User: The target is a bacterial cytochrome c domain-containing protein.

Target sequence: MKRILILSALALAAGSSMATVDEAMTKAGCMACHAKDKKVVGPAFKDIAAKYKGDKEAPTRLAEKVRKGGSGVWGPIPMPPNPAEKISDADLKGAVELILKTQ

Starting nanobody, numbered sequentially: EVQLVESGGGLVQPGGSLTLSCAASGSNVRILLVAWYRQAPGKKRELVAGIFAGGSTFYMDSVKGRFTISRDNAKNSVYLQMNSLRAEDTAVYYCTAFARDIRTGDVQEYWGQGTLVTVSS

The two are predicted to dock like this:
Amino acid sequence: MKRILILSALALAAGSSMATVDEAMTKAGCMACHAKDKKVVGPAFKDIAAKYKGDKEAPTRLAEKVRKGGSGVWGPIPMPPNPAEKISDADLKGAVELILKTQ
Amino acid sequence: EVQLVESGGGLVQPGGSLTLSCAASGSNVRILLVAWYRQAPGKKRELVAGIFAGGSTFYMDSVKGRFTISRDNAKNSVYLQMNSLRAEDTAVYYCTAFARDIRTGDVQEYWGQGTLVTVSS
């Protein structure tokens, strides 16, 4: 399906790094409220990617939003904060980049 | 499937307190979020407060500091403690839940029938 890009990343030694990002997202609990292709409590990752297509500052803003939590863009229900104990800065950056590439 | 039953509404004086309860029932589901909404006469329905399965809570600015949401997992119930009530809090209060079907992974939003809170001197 539309996971060909993820499968390609998993085929390399850096695929262990991409699998590490996927593992970090799961450990942090992102998938309880998000899915790649459908809304759960929060928006689908593909909808996030589509909304911020071409926005060069989105990775920074989204990482901050994930860290601090918030609401407004997708409705009044906020995303809870995700502090460094749940997800490192490096893994958060990788997660946002992965989300923004979701098709 | 999930059923949500609210209780605890009634008539109260300004400055008074009420506790709303939301009892959830259903099988083969995991509750992800329970939220309270309210709808005052002639107004749009608005979010009030919520609690995620992980325990994180949130409150809209209009109720922050006055309302407290809590959960009793053994009773499958969520409570909204409403203190320092004002006339503008008069509304029908609805309990809602996002719940995942553990067999299929599908998530649906469920609504209760509502409970009336009237704040009047």
């Amino acid at each position: 399906m539309k996971r060909i890009l993820i499968l390609s990343a998993l085929a390399l030694a850096a695929g262990s790094s991409m699998a590490t990002v996927d593992e970090a997202m799961t450990k942090a609990g992102c998938m309880a409220c998000h899915a790649k292709d459908k809304k759960v409590v929060g928006p689908a990752f593909k909808d996030i990617a589509a909304k911020y297509k071409g926005d060069k500052e989105a990775p920074t803003r989204l990482a901050e939003k994930v860290r601090k939590g918030g609401s407004g863009v997708w409705g009044p229900i906020p995303m809870p904060p995700n502090p460094a104990e749940k997800i490192s800065d490096a893994d958060l950056k990788g997660a946002v980049e992965l989300i923004l590439k979701t098709q | 499937e999930v059923q949500l039953v609210e209780s605890g509404g009634g008539l109260v004086q300004p400055g008074g307190s009420l506790t709303l309860s939301c009892a959830a029932s259903g099988s083969n589901v995991r509750i992800l979020l329970v939220a309270w909404y309210r709808q005052a006469p002639g107004k749009k329905r608005e979010l009030v407060a919520g609690i995620f399965a992980g325990g994180s809570t949130f409150y809209m600015d209009s109720v922050k500091g006055r309302f407290t949401i809590s959960r009793d997992n053994a009773k499958n119930s969520v409570y909204l403690q409403m203190n320092s009530l004002r006339a503008e809090d008069t509304a029908v209060y609805y309990c809602t839940a996002f719940a995942r079907d553990i067999r299929t992974g599908d998530v649906q939003e469920y609504w209760g029938q509502g409970t009336l809170v009237t704040v009047s001197s």

All binding effects here are predictions drawn from computed structures, not measurements.

What does the nanobody mutation F52Q, in CDR2, do?

Model: It is predicted to diminish binding sharply. The binder's F52 rests against target C33 and P80, and with glutamine there the nanobody has no reliable placement. A flexible polar amide is probably a poor substitute for a flat ring on this nonpolar patch. The starting design remains the reference.

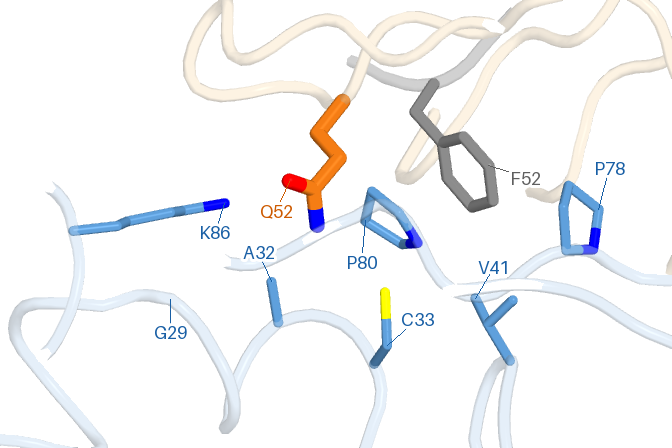
F52Q near target C33, P78 and P80, with the old side chain in gray, the new one in orange and target residues in blue. Each close-up shows one of several predicted models, with close polar atoms joined by dashes; the discussion ignores those that don't recur across predictions.

User: What about L33K, in CDR1?

Model: The predicted effect is strongly negative. The binder's L33 lies against target I77, a pairing of hydrophobic side chains, whereas the lysine variant cannot be placed with confidence. The likely cost is bringing a charge onto a surface that offers it no partner.

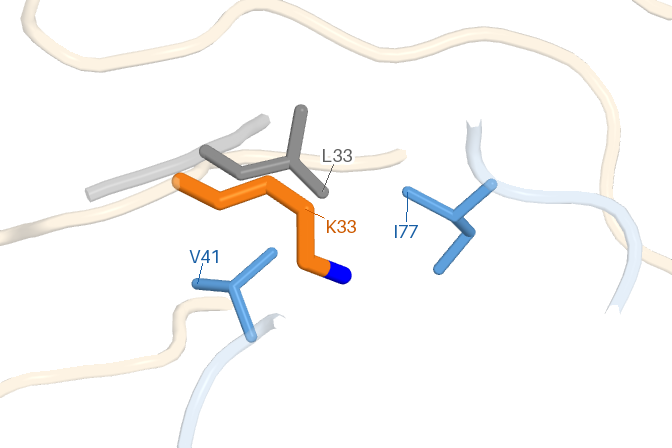
L33K beside target V41 and I77.

User: How does the neighbouring mutation L32W fare?

Model: The modelled interaction gets much weaker. L32 touches target V41 in the reference, and no dependable complex emerges with tryptophan. Both residues are hydrophobic, so the trouble may be the bulk and rigidity of the indole.

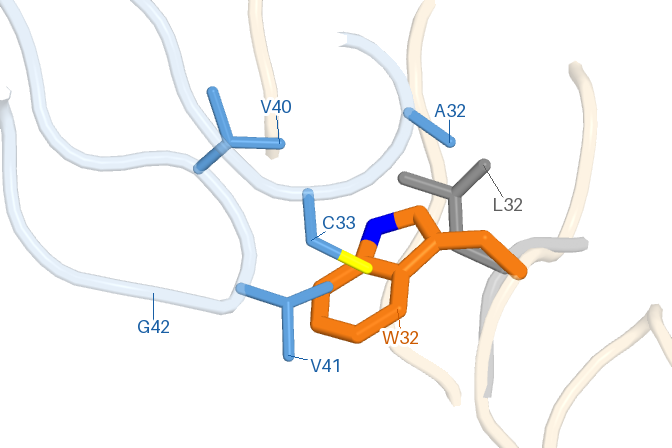
L32W laid onto the reference pose, near target A32, V40 and V41.

User: Suppose one step combines L32F in CDR1, F58I in CDR2 and F98A in CDR3.

Model: Together they are predicted to diminish binding greatly. In the reference, L32 and F98 meet target V41, while F58 covers target I77 and P78. The variant's binding position is uncertain. It reshapes the packing on both patches at once, so no single mutation can be blamed.

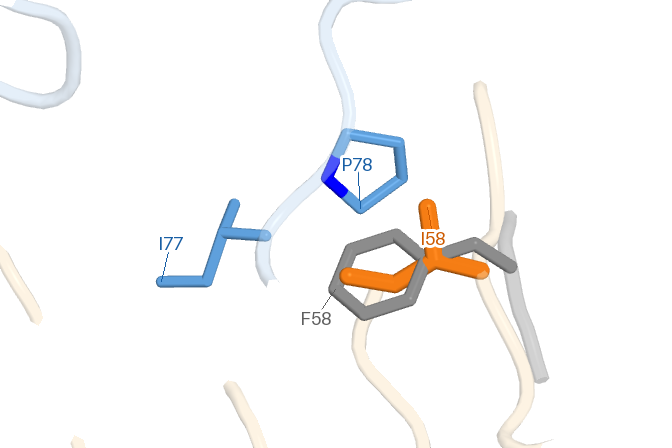
F58I from the combined variant, overlaid on the reference pose by target I77 and P78.

User: And F58Q alone?

Model: That has a large negative predicted effect. The F58 ring lies on target I77 and P78, and glutamine yields no convincing pose. Aromatic faces pair well with proline rings, which suggests that an amide gives up useful packing here.

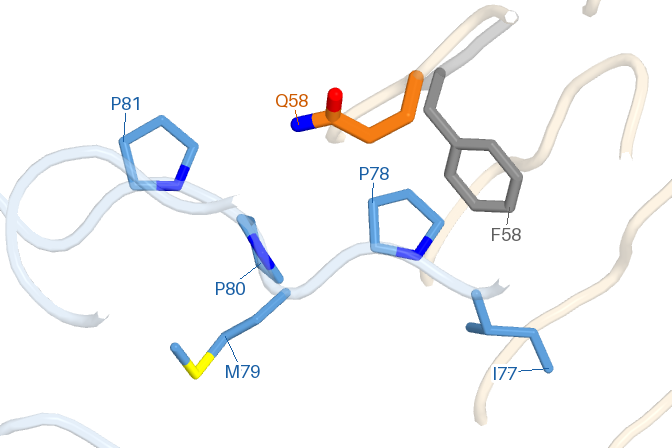
F58Q alongside the target loop from I77 to P81.

User: What happens with F98V, in CDR3?

Model: It is predicted to boost binding, and this variant becomes the reference. V98 still touches target V41, as phenylalanine does. Elsewhere, the binder's L33 now reaches target V41 and its F52 reaches target I77, although its R100 loses a hydrogen bond to the backbone of target A32. The smaller side chain may let the surrounding hydrophobic residues settle closer, outweighing that loss.

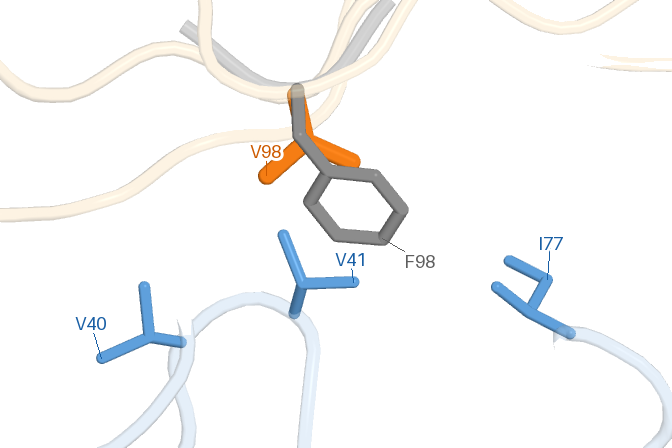
F98V with target V40, V41 and I77.

User: With V98 carried forward, what does F58V do?

Model: The modelled interaction becomes far weaker. With the ring on target I77 and P78 replaced by valine, the binder has no well-defined position. Valine is nonpolar, so hydrophobicity alone seems insufficient at 58; reach and a broad face probably matter too.

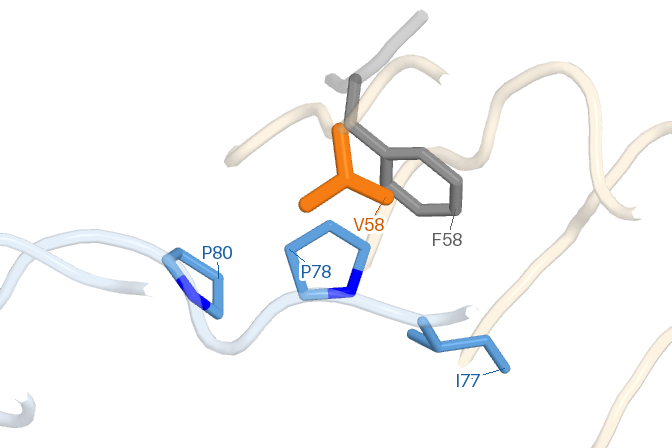
F58V near target I77, P78 and P80.

User: What is the prediction for F58S?

Model: Binding is predicted to diminish steeply. Serine is small and polar, with little surface to replace the phenylalanine's contact with target I77 and P78, and no trustworthy pose results. Glutamine, valine and serine differ chemically but all lose heavily, which points to the missing ring.

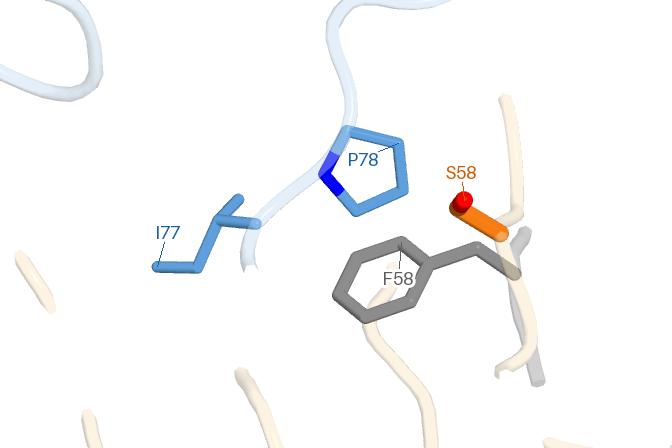
F58S next to target I77 and P78.

User: How about D106G, in CDR3?

Model: The predicted effect is roughly neutral, so the reference keeps D106. The aspartate forms a salt bridge with target K38, while glycine makes no lasting contact. That bridge apparently adds little, perhaps because pairing the charges barely repays the cost of taking them out of water.

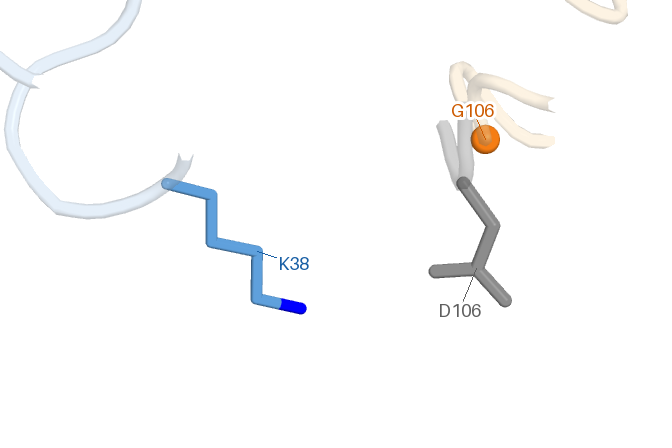
D106G and target K38.

User: What comes of F52I?

Model: The modelled interaction weakens greatly. F52 spans target C33, I77 and P80 in the current reference, and the isoleucine variant cannot be positioned reliably. Taken with F52Q, this suggests that the site depends on the phenylalanine's shape, which a branched aliphatic chain does not reproduce.

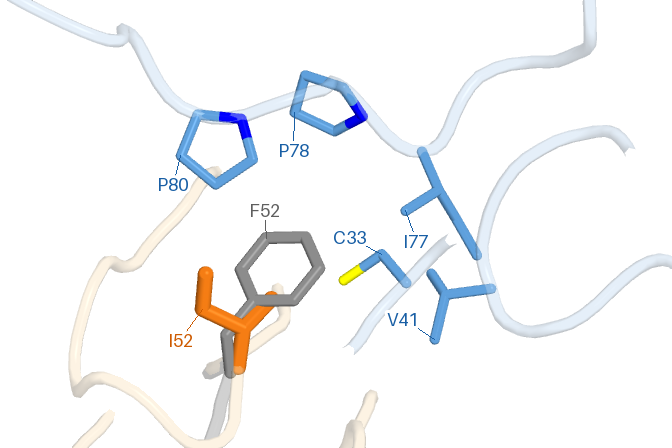
F52I superimposed on the reference pose, among target C33, I77 and P80.

User: And L32R, in CDR1?

Model: The predicted effect is positive, and R32 joins V98 in the reference. Where leucine touches target V41, arginine lies against target A32 and V40. The binder's G105 also gains a backbone hydrogen bond to target K38. Arginine forms no salt bridge here, so the benefit may come from its length and packing surface, or from the accompanying adjustment in CDR3.

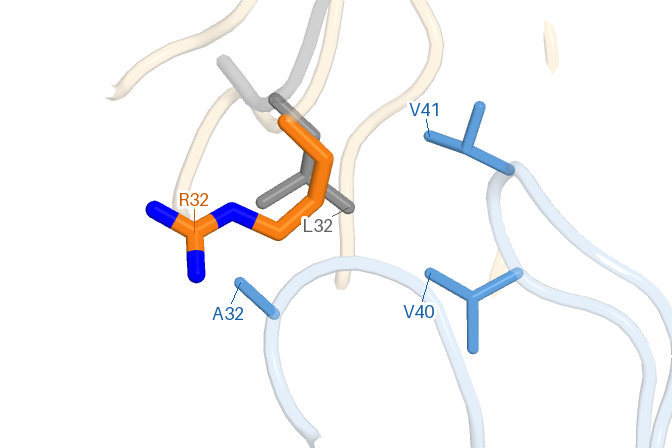
L32R by target A32, V40 and V41.

User: What does the CDR2 mutation T57I do?

Model: Predicted binding is essentially unchanged, and T57 stays. Neither threonine nor isoleucine holds a steady contact with the target. Being next to F58 in sequence does not put a side chain in the interface, since neighbours often point in different directions.

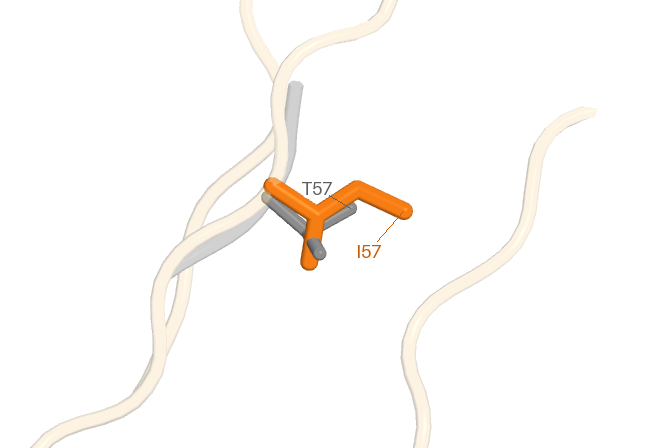
T57I, with no target residue close enough to be drawn.

User: What if the binder takes R32K?

Model: This step is predicted to diminish binding severely. Arginine sits against target A32 and V40, whereas lysine only grazes those residues and V41. The charge is the same, so it cannot by itself explain arginine's advantage. The flat guanidinium group plausibly offers a contact surface that lysine's small tip lacks.

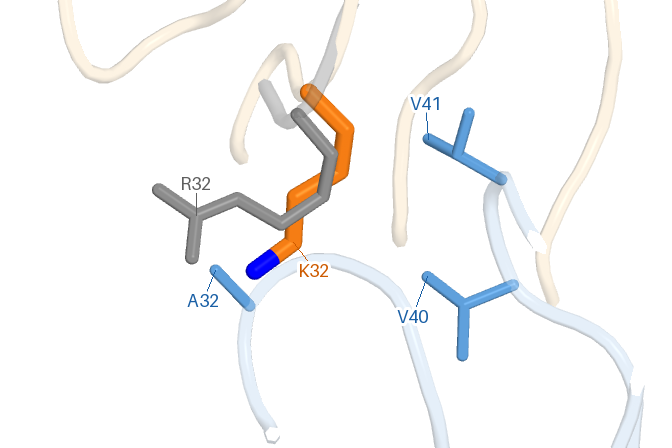
R32K near target A32, V40 and V41.

User: How does a step with S56D in CDR2 plus R103L and G105D in CDR3 turn out?

Model: The modelled interaction gets stronger, and all three mutations enter the reference. D56 rests on target P80 just as serine does, and position 103 has no stable contact before or after. D105 keeps the backbone hydrogen bond to target K38 and adds a salt bridge to it, while the binder's D106 loses its own.

Position 105 may be a better place from which to pair with that lysine. However, all three mutations also make the binder's net charge more negative, and none is examined alone, so the gain belongs to the set.

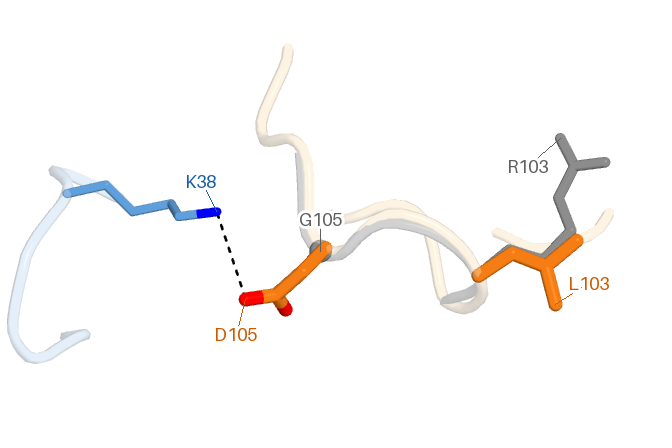
G105D and R103L with target K38.

User: On that background, what about R32F?

Model: Its predicted effect is heavily negative. In this reference R32 touches target V40, and phenylalanine touches both target A32 and V40, so local packing does not explain the drop. The salt bridge between binder D105 and target K38 disappears, hinting that the ring disturbs the fit farther away.

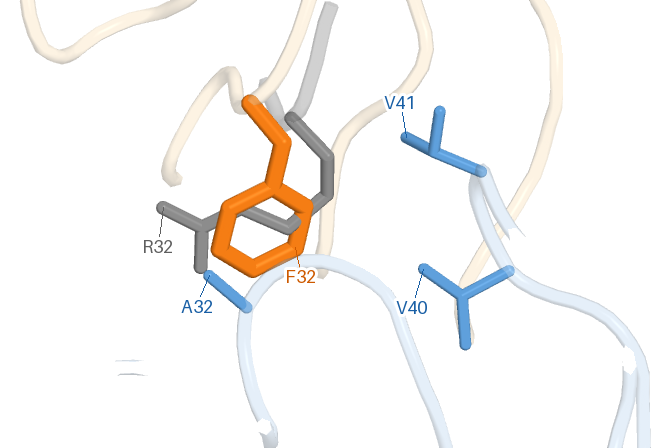
R32F beside target A32, V40 and V41.

User: And F52W in CDR2 together with R100M and D105W in CDR3?

Model: The modelled interaction is much weaker, and the reference stands. There, F52 lies on target C33, I77 and P80, D105 bonds with target K38, and R100 sits near that same positive lysine. The variant has no credible pose. Methionine could relieve the repulsion, but W52 may crowd its site and W105 cannot form a salt bridge. These effects cannot be separated.

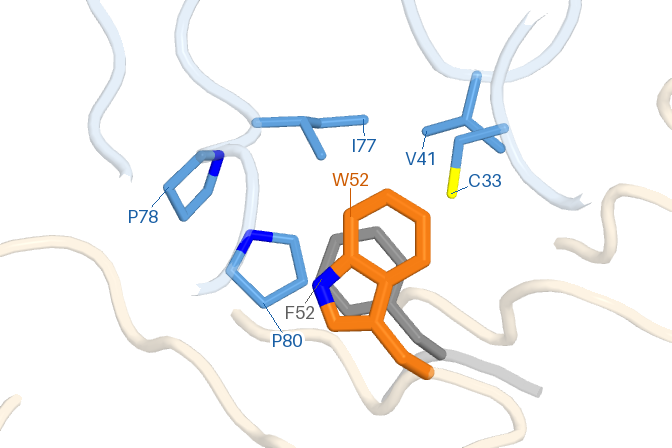
F52W among target C33, I77 and P80.

User: Which design is best overall?

Model: The one carrying L32R, S56D, F98V, R103L and G105D. Its modelled interaction is far stronger than the starting design's, and its interface is predicted with confidence.

Final sequence: EVQLVESGGGLVQPGGSLTLSCAASGSNVRIRLVAWYRQAPGKKRELVAGIFAGGDTFYMDSVKGRFTISRDNAKNSVYLQMNSLRAEDTAVYYCTAVARDILTDDVQEYWGQGTLVTVSS

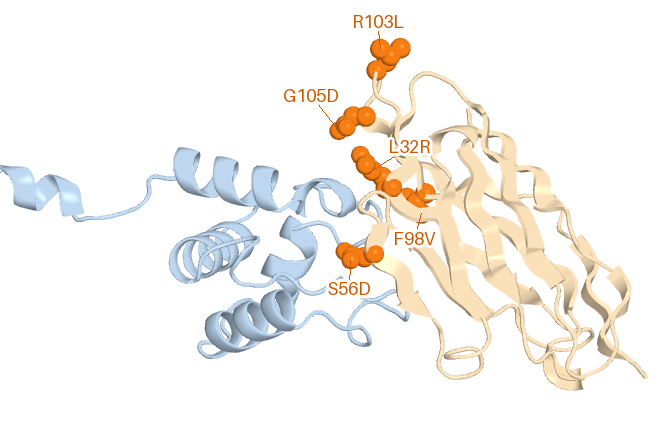
The whole final complex, with the target in pale blue, the binder in pale orange and side chains that differ from the start as orange spheres.

User: What does this target want from a binder?

Model: The predictions favor closely fitted nonpolar packing on two target loops, one at V40 and V41 and the other from P76 to P80. On the binder, that means phenylalanine at 52, against target C33, I77 and P80, and at 58, against target I77 and P78. Binder L33 spans both loops, and compact valine suits 98 better than phenylalanine. Framework L47 on target P76 and I77, and CDR3 V107 on target V40, complete the surface, though neither is varied.

Around this core, the predictions prefer arginine at binder position 32, and D56, L103 and D105 as a group, with D105 pairing with target K38. Positions 57 and 106 tolerate the substitutions examined.

They argue against polar or aliphatic replacements for F52 and F58, lysine at 33, and lysine, phenylalanine or tryptophan at 32. At 32, 52 and 58, keeping the charge or the hydrophobicity is not enough to preserve predicted binding; side-chain shape appears to matter as well.